Mutating an antibody against an alpha/beta hydrolase

A tryptophan on the side of a helix is the most distinctive residue of this site, which also takes in hydrophobic strands and nearby loops. The target is a gammaproteobacterial RBBP9/YdeN family alpha/beta hydrolase, possibly just one domain of it, and the binder is an antibody Fv. Nothing here is measured: all structures and effects on binding come from a model.

Target: MRSEPIRYLIVPGWQGSGDEHWQSHWQRSLPNSQRVEQADWLNPDRDAWVAQLERAIAAHATPVILIAHSLGCITVVHWAASAPVELLRRVSGALLVAPADVE

Starting design: VH: EVQLVESGGGLVQPGGSLRLSCAASGFTISDDLIHWVRQAPGKGLEWVASIFQSIGFTSYADSVKGRFTISADTSKNTAYLQMNSLRAEDTAVYYCAREKVEPFLPRILVPQGSFDYWGQGTLVTVSS VL: DIQMTQSPSSLSASVGDRVTITCRASQSIGSYLAWYQQKPGKAPKLLIYSASKLQSGVPSRFSGSRSGTDFTLTISSLQPEDFATYYCQQGYGLPATFGQGTKVEIK

The two are predicted to dock like this:
């Protein structure tokens, strides 16, 4: 049995000025947090963003909480719909912040 | 039917400690976002800490980080705020509050950003 | 931190008046704004959530609106029980932050 601190993955949306401020507020408030890195923050590609989310979850066996914003919420929902059971079990839970902003 | 009842406030000297309790009824405290919000006498409202117990989420205001610890005991349906190294500026009425959420799946919440139920508060006075 | 600038700090009004209180966010917060009423010695009571949605049990004379980062609470016809302090609060980012309050007094 392993006792490890829970980690936070920040899943931001499209890189507008508001989303950058959202990201910094949450990262500053949550120790042991890191951002899911995307290749193109300005031109979101659903499959690419889902793949990067999955890689970030898979990088450690440590339980993770997902904190998602805007289009990042869509990434989390799409990932969860088809994710391997083994990776779903690593996710302790999620907060989906401001999904209504993308309607 | 939803109720939150705070207790544990009192008079304490600077550098002292107190533990506040927030007993919940009418809902399961571990399945929701619970917050502590304080109000210094004659002043406005300040968020202090948050917990979503069932997933292990906690967060703290910078003014209390490292001194205060939020926790919950699911078996007692109660949240706690352990306050250490208390300062005069921590003097306030402390409220616990529930954030309005939309459940998406178990352990996944869509927080609405507003606090729909509040306790009546417990006074903490930090004075020599 | 997201700063909430609330105005006015206080106002005097008569029963039956239309009262307007405004709140400006220091950045975009979407519709993640709440309005609370607080009477002396009592906990805050949620009036409006999501900028414009009326909380259950709150009289329909209360309404909220948003224009960009500017938010407005309106009481269409002030009643004797509405004399209180009102706070806005953003729930978009952490820390959650409140305006400094608006005290509504009897003229």
């Amino acid at each position: 049995m392993r006792s490890e601190p829970i980690r936070y993955l920040i899943v931001p949306g499209w890189q507008g000025s508001g989303d950058e401020h959202w990201q910094s507020h949450w990262q500053r408030s949550l120790p042991n947090s890191q951002r899911v890195e995307q290749a193109d923050w300005l031109n979101p590609d659903r499959d690419a963003w889902v793949a990067q989310l999955e890689r970030a979850i898979a990088a450690h066996a440590t339980p993770v909480i997902l904190i998602a914003h805007s289009l990042g919420c869509i990434t989390v929902v799409h990932w969860a719909a088809s994710a391997p059971v083994e990776l779903l079990r690593r996710v302790s839970g999620a907060l989906l912040v401001a999904p209504a902003d993308v309607e | 039917e939803v109720q939150l009842v705070e207790s544990g406030g009192g008079l304490v000297q600077p550098g002292g400690s107190l533990r506040l309790s927030c007993a919940a009824s009418g809902f399961t405290i571990s399945d929701d976002l619970i917050h502590w919000v304080r109000q210094a006498p004659g002043k406005g409202l300040e968020w202090v800490a948050s917990i979503f117990q069932s997933i292990g989420f906690t967060s703290y205001a910078d003014s209390v980080k490292g001194r205060f610890t939020i926790s919950a005991d699911t078996s007692k349906n109660t949240a706690y705020l352990q306050m250490n190294s208390l300062r005069a500026e921590d003097t306030a009425v402390y409220y616990c509050a529930r954030e309005k959420v939309e459940p998406f799946l178990p352990r996944i919440l869509v927080p609405q950003g507003s606090f729909d139920y509040w306790g009546q508060g417990t006074l903490v006075t930090v004075s020599s | 931190d997201i700063q909430m600038t609330q105005s006015p700090s206080s106002l005097s009004a008569s029963v039956g008046d239309r009262v307007t209180i405004t709140c400006r966010a220091s950045q975009s917060i979407g519709s993640y704004l709440a309005w609370y009423q607080q009477k002396p010695g009592k906990a805050p009571k949620l009036l409006i959530y999501s900028a414009s949605k009326l909380q259950s049990g709150v009289p329909s004379r209360f309404s909220g609106s948003r224009s960009g980062t500017d938010f407005t609470l309106t009481i269409s016809s002030l009643q004797p029980e509405d004399f209180a302090t009102y706070y806005c609060q953003q729930g978009y980012g952490l820390p959650a932050t409140f305006g400094q309050g608006t005290k509504v007094e009897i003229k």

Numbering runs sequentially along each chain. Antibody residues are marked heavy or light, and all others belong to the target. At the start, heavy CDR-H2 reaches the helical Trp26 and the strand residues Ile65 and Leu95, heavy CDR-H3 pairs with the backbone of Ala94 and Leu96, and the light chain meets Trp22, His69 and Ala98. Each step is compared with the incumbent, the best design so far.

Step 1 combines heavy I55Y in CDR-H2 with light Y92G in CDR-L3, and predicted binding is far weaker. Heavy Ile55 lies against Ile65, Ser92 and Gly93, and light Tyr92 against Trp22, His69 and Ala98, but the variant cannot be placed reliably. Crowding by the new tyrosine or loss of the old one could be responsible.

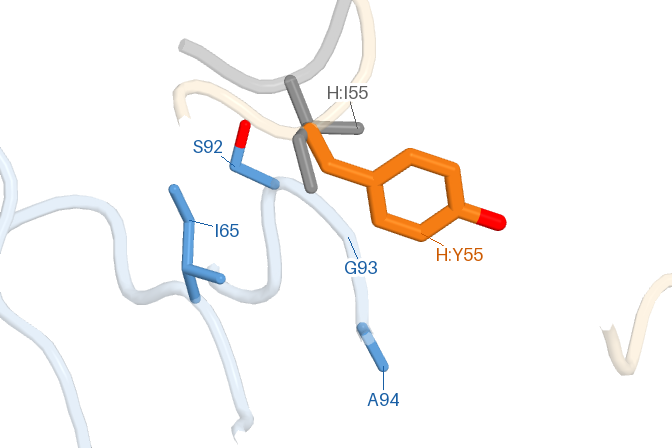
Heavy I55Y overlaid on the earlier pose near Ile65, Ser92 and Gly93, with the old side chain gray, the new one orange and target residues blue. In every panel, a dashed line is a polar contact in that particular model; the description keeps to bonds found in a majority of the models.

Step 2 tries light Y92M alone, with a strongly negative predicted effect. Again no dependable pose emerges. In this design, a flexible methionine apparently cannot replace the flat ring that meets Trp22, His69 and Ala98.

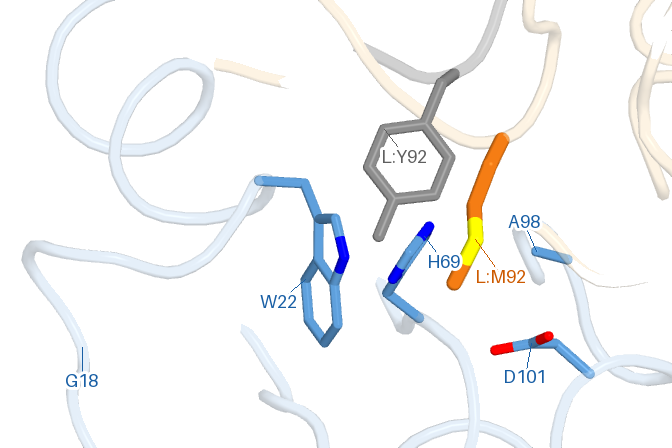
Light Y92M with Trp22, His69 and Ala98.

With light G93D in CDR-L3, step 3 leaves predicted binding about the same. The glycine only grazes Trp26, whereas the aspartate hydrogen-bonds to His21, Trp22 and His69. The pose shifts, however: heavy Phe57 trades Leu30 for Trp22, light Leu94 leaves Trp26, and heavy Asp62 approaches the like-charged Glu20. These costs may cancel the new bonds, and the mutation is not kept.

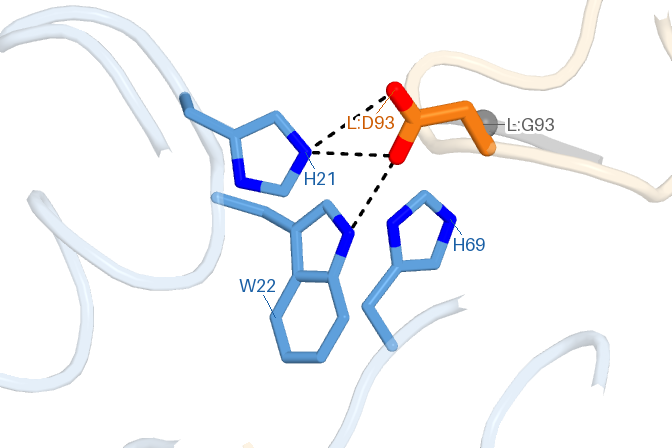
Light G93D with His21, Trp22 and His69, the old binder overlaid on the new pose.

Step 4 pairs heavy L33W in CDR-H1 with heavy S59N in CDR-H2, and predicted binding is much weaker. Heavy Leu33 has no steady contact and heavy Ser59 only brushes Ser29 and Leu30, so lost contacts do not explain why the pose becomes uncertain. The tryptophan may be too bulky, though it is not tested alone.

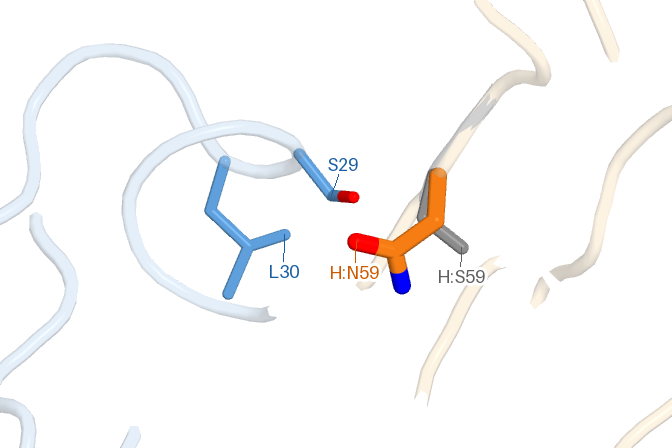
Heavy S59N overlaid on the earlier pose near Ser29 and Leu30.

In step 5, heavy S59M comes with light L94S in CDR-L3, and the predicted effect is neutral. The longer methionine reaches Ser29. Light Leu94 touches Trp26 and Ser29, while the serine touches Trp22 and Trp26 and hydrogen-bonds to the latter. A small polar residue seems tolerable here in this pairing, but the incumbent stays.

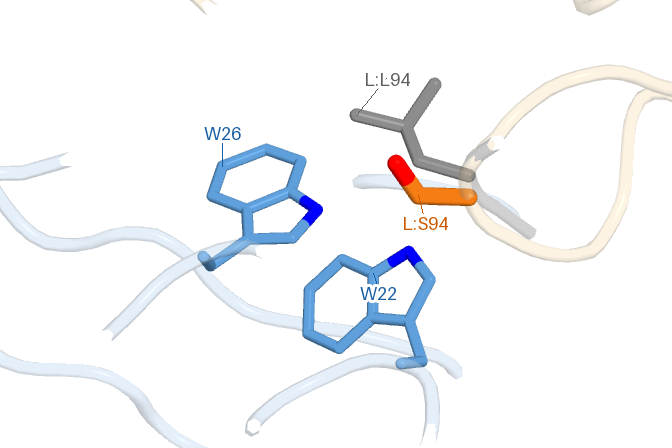
Light L94S with Trp22 and Trp26, the old binder overlaid on the new pose.

Step 6, heavy F104W in CDR-H3 plus light P95E in CDR-L3, hardly alters predicted binding. The larger ring keeps Val77 and Leu96 and adds Pro99. The glutamate meets Trp22 and hydrogen-bonds to His25, where the proline only skimmed Ser29. A shift in pose takes heavy Phe57 off Leu30 and heavy Ile108 off Ala94, perhaps offsetting the gains. Neither mutation is kept.

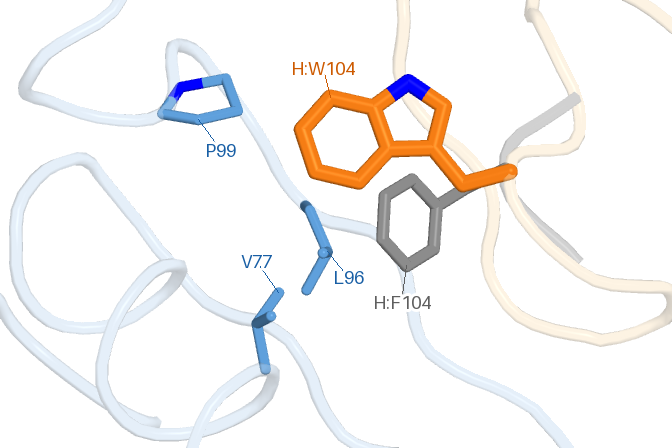
Heavy F104W with Val77, Leu96 and Pro99.

Step 7 joins heavy F57Y in CDR-H2 to light Y32P in CDR-L1, and the predicted effect is sharply negative. Heavy Phe57 nestles among Tyr8, Trp26, Leu30, Ile67 and Leu95, an oily pocket that may not accept a hydroxyl. Light Tyr32 rests on Ala98 and hydrogen-bonds to its backbone, a bond proline cannot supply. The variant has no reliable pose, and either change could be the cause.

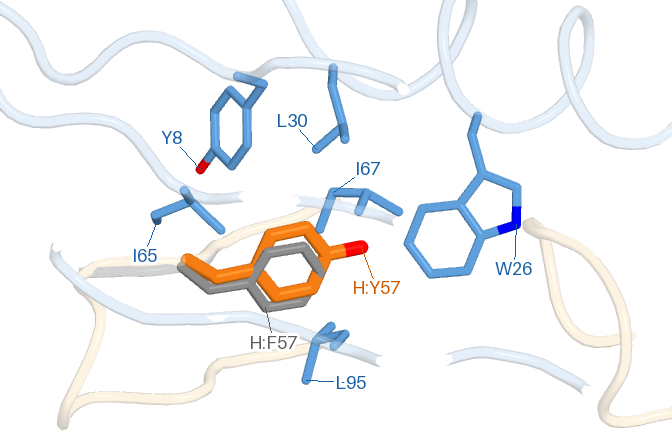
Heavy F57Y overlaid on the earlier pose among Tyr8, Trp26, Leu30, Ile67 and Leu95.

Step 8 makes heavy I55L and, in CDR-H3, heavy L109I, with predicted binding essentially unchanged. Heavy Leu55 keeps Ile65 and Gly93, exchanges Ser92 for Leu95 and gains a backbone hydrogen bond to Tyr8. Heavy Ile109 keeps the strand pairing and touches Leu95, which heavy Phe52 loses. These similar side chains seem mostly to redistribute the packing, and the incumbent stands.

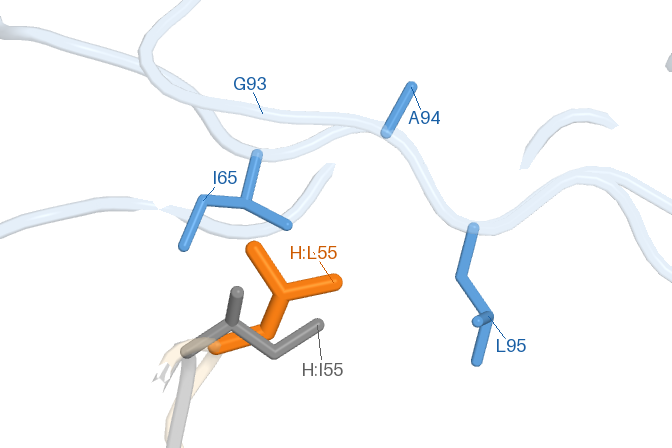
Heavy I55L with Ile65, Gly93 and Leu95, the old binder overlaid on the new pose.

Step 9 introduces heavy P111A in CDR-H3, and predicted binding is stronger. The proline lies against Leu95 and Val97 but has no amide hydrogen to donate. Alanine has one, and it forms a backbone hydrogen bond with Leu96. Extending the strand pairing probably outweighs the lost packing. Light Tyr32 also bonds to the Pro99 backbone, though that bond appears in neutral steps too. This variant becomes the incumbent.

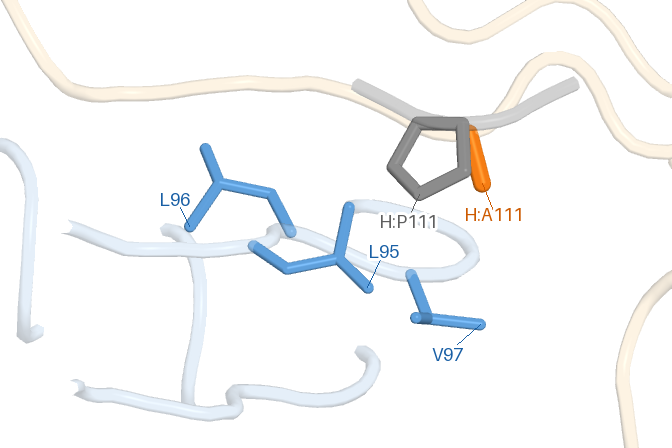
Heavy P111A with Leu95, Leu96 and Val97.

Step 10 adds heavy F104V/L109V, and the predicted effect is positive. Heavy Val104 gives up the phenylalanine's contact with Val77 and only grazes Leu96. Heavy Val109 keeps the backbone bonds to Ala94 and Leu96 and adds contact with Leu95, while heavy Thr58 loses a bond to Ser29. Valine's preference for strands may steady the pairing, but neither mutation is isolated. Both are carried forward.

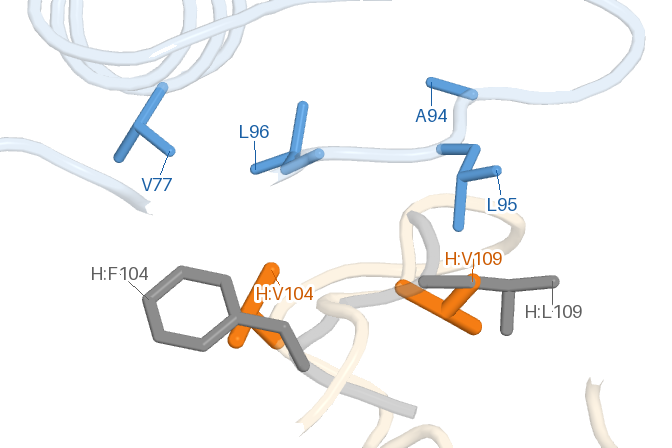
Heavy F104V/L109V with Val77, Ala94, Leu95 and Leu96.

Heavy Q53P in CDR-H2, step 11, has no appreciable predicted effect. Neither side chain touches the target steadily, and although heavy Phe57 gains contact with Ile67, the incumbent is retained.

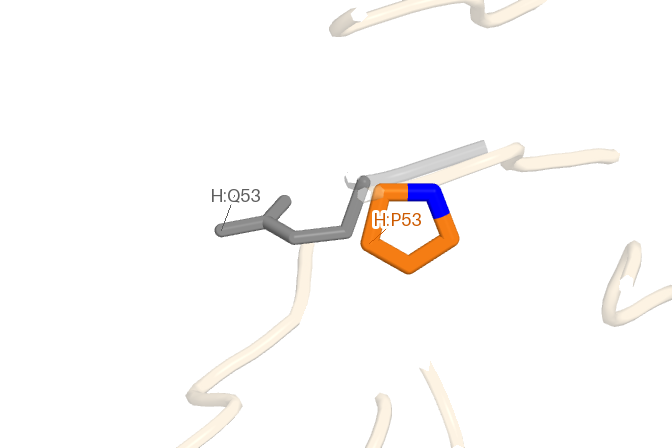
Heavy Q53P, with no target residue close enough to draw.

In step 12, light Q27M in CDR-L1 leaves predicted binding level. The glutamine hydrogen-bonds to the backbone of Ser17, which the nonpolar methionine merely brushes. That bond seems to be worth little, perhaps because water can replace it. The glutamine stays.

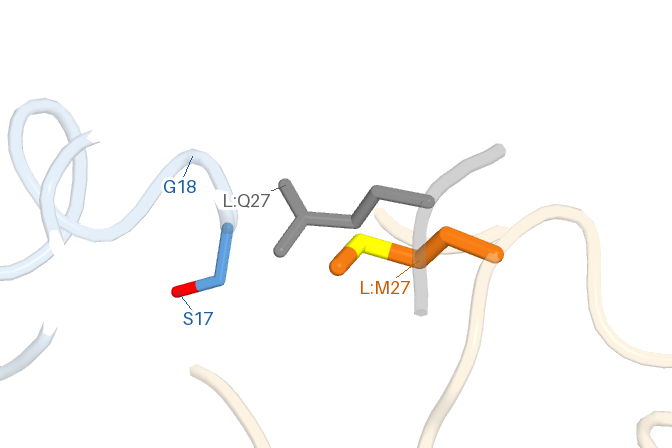
Light Q27M with Ser17 and Gly18.

Step 13 tests heavy R107H in CDR-H3, and the predicted effect is again neutral. The shorter histidine loses the arginine's hydrogen bonds to the backbone of Leu88 and Val91, but keeps the contact with Ser92 and the main-chain pairing with Ala94. This suggests that the main chain matters more here than the charged tip. The mutation is not adopted.

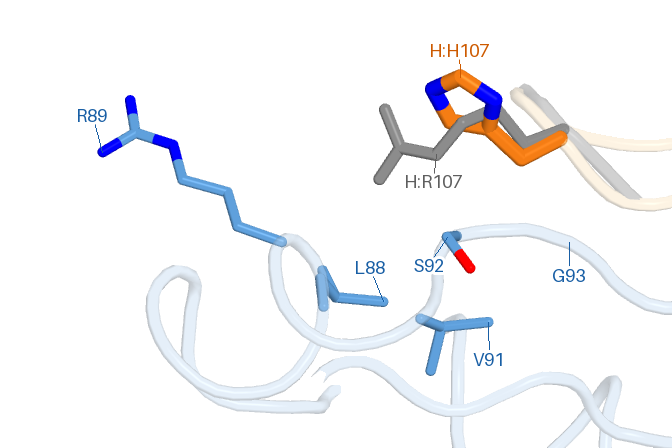
Heavy R107H with Leu88, Val91 and Ser92.

For step 14, heavy V109I with light L94P, predicted binding is weaker. The isoleucine makes the same contacts as the valine, and the proline adds Trp22 to the leucine's Trp26, so the contacts do not account for the decline. Proline may strain CDR-L3, or isoleucine may fit the strand less well. Both are dropped.

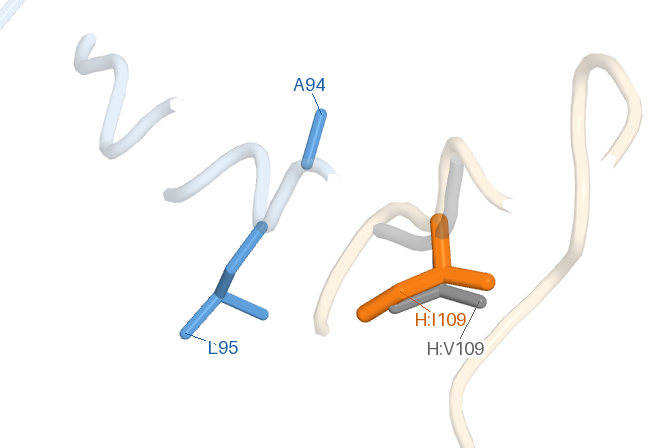
Heavy V109I with Ala94 and Leu95.

Step 15 combines heavy I29V in CDR-H1 with light Y92M, and predicted binding holds steady. Heavy position 29 has no steady target contact either way. The methionine keeps the backbone hydrogen bond to His69 but loses the ring's packing against His69, Ser70 and Ala98, and light Leu94 leaves Trp26. The same mutation was very costly in step 2. The revised CDR-H3 may now make the ring dispensable, although heavy I29V could also contribute. The incumbent remains.

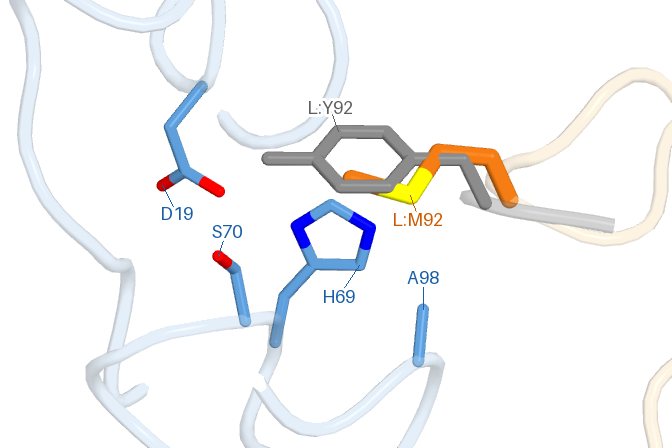
Light Y92M with His69, Ser70 and Ala98.

The best design overall is that of step 10, carrying heavy F104V/L109V/P111A. Its predicted binding is far stronger than at the start, and its interface is modelled with confidence.

Final design: VH: EVQLVESGGGLVQPGGSLRLSCAASGFTISDDLIHWVRQAPGKGLEWVASIFQSIGFTSYADSVKGRFTISADTSKNTAYLQMNSLRAEDTAVYYCAREKVEPVLPRIVVAQGSFDYWGQGTLVTVSS VL: DIQMTQSPSSLSASVGDRVTITCRASQSIGSYLAWYQQKPGKAPKLLIYSASKLQSGVPSRFSGSRSGTDFTLTISSLQPEDFATYYCQQGYGLPATFGQGTKVEIK

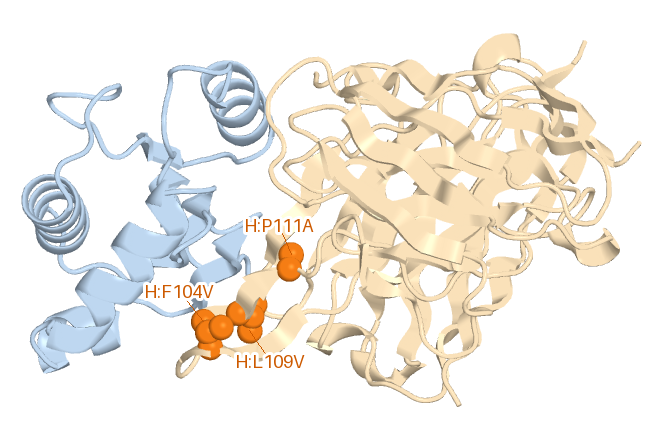
The whole final complex, with the target pale blue, the binder pale orange and the side chains that differ from the start as orange spheres.

The predictions favor a binder that pairs with the target's strand at Ala94 and Leu96, through the backbone of heavy positions 107, 109 and 111. Heavy 111 does better with alanine, which can donate a hydrogen bond, than with proline. The best design has compact valines at heavy 104 and 109, and aliphatic heavy Ile108 and Val110 against Leu96.

Around that strand, the predictions favor keeping an aliphatic residue at heavy 55 against Ile65, phenylalanine at heavy 57 against Trp26 and Leu30, and tyrosines at light 32 and 92 around Ala98, the latter apparently mattering most while the strand pairing is shorter. Added side-chain hydrogen bonds to His21, Trp22, His25 or Trp26 bring no net predicted gain. Glycine at light 92, proline at light 32 or 94, tryptophan at heavy 33 and tyrosine at heavy 55 or 57 are best avoided, with the caution that each is seen only alongside another mutation.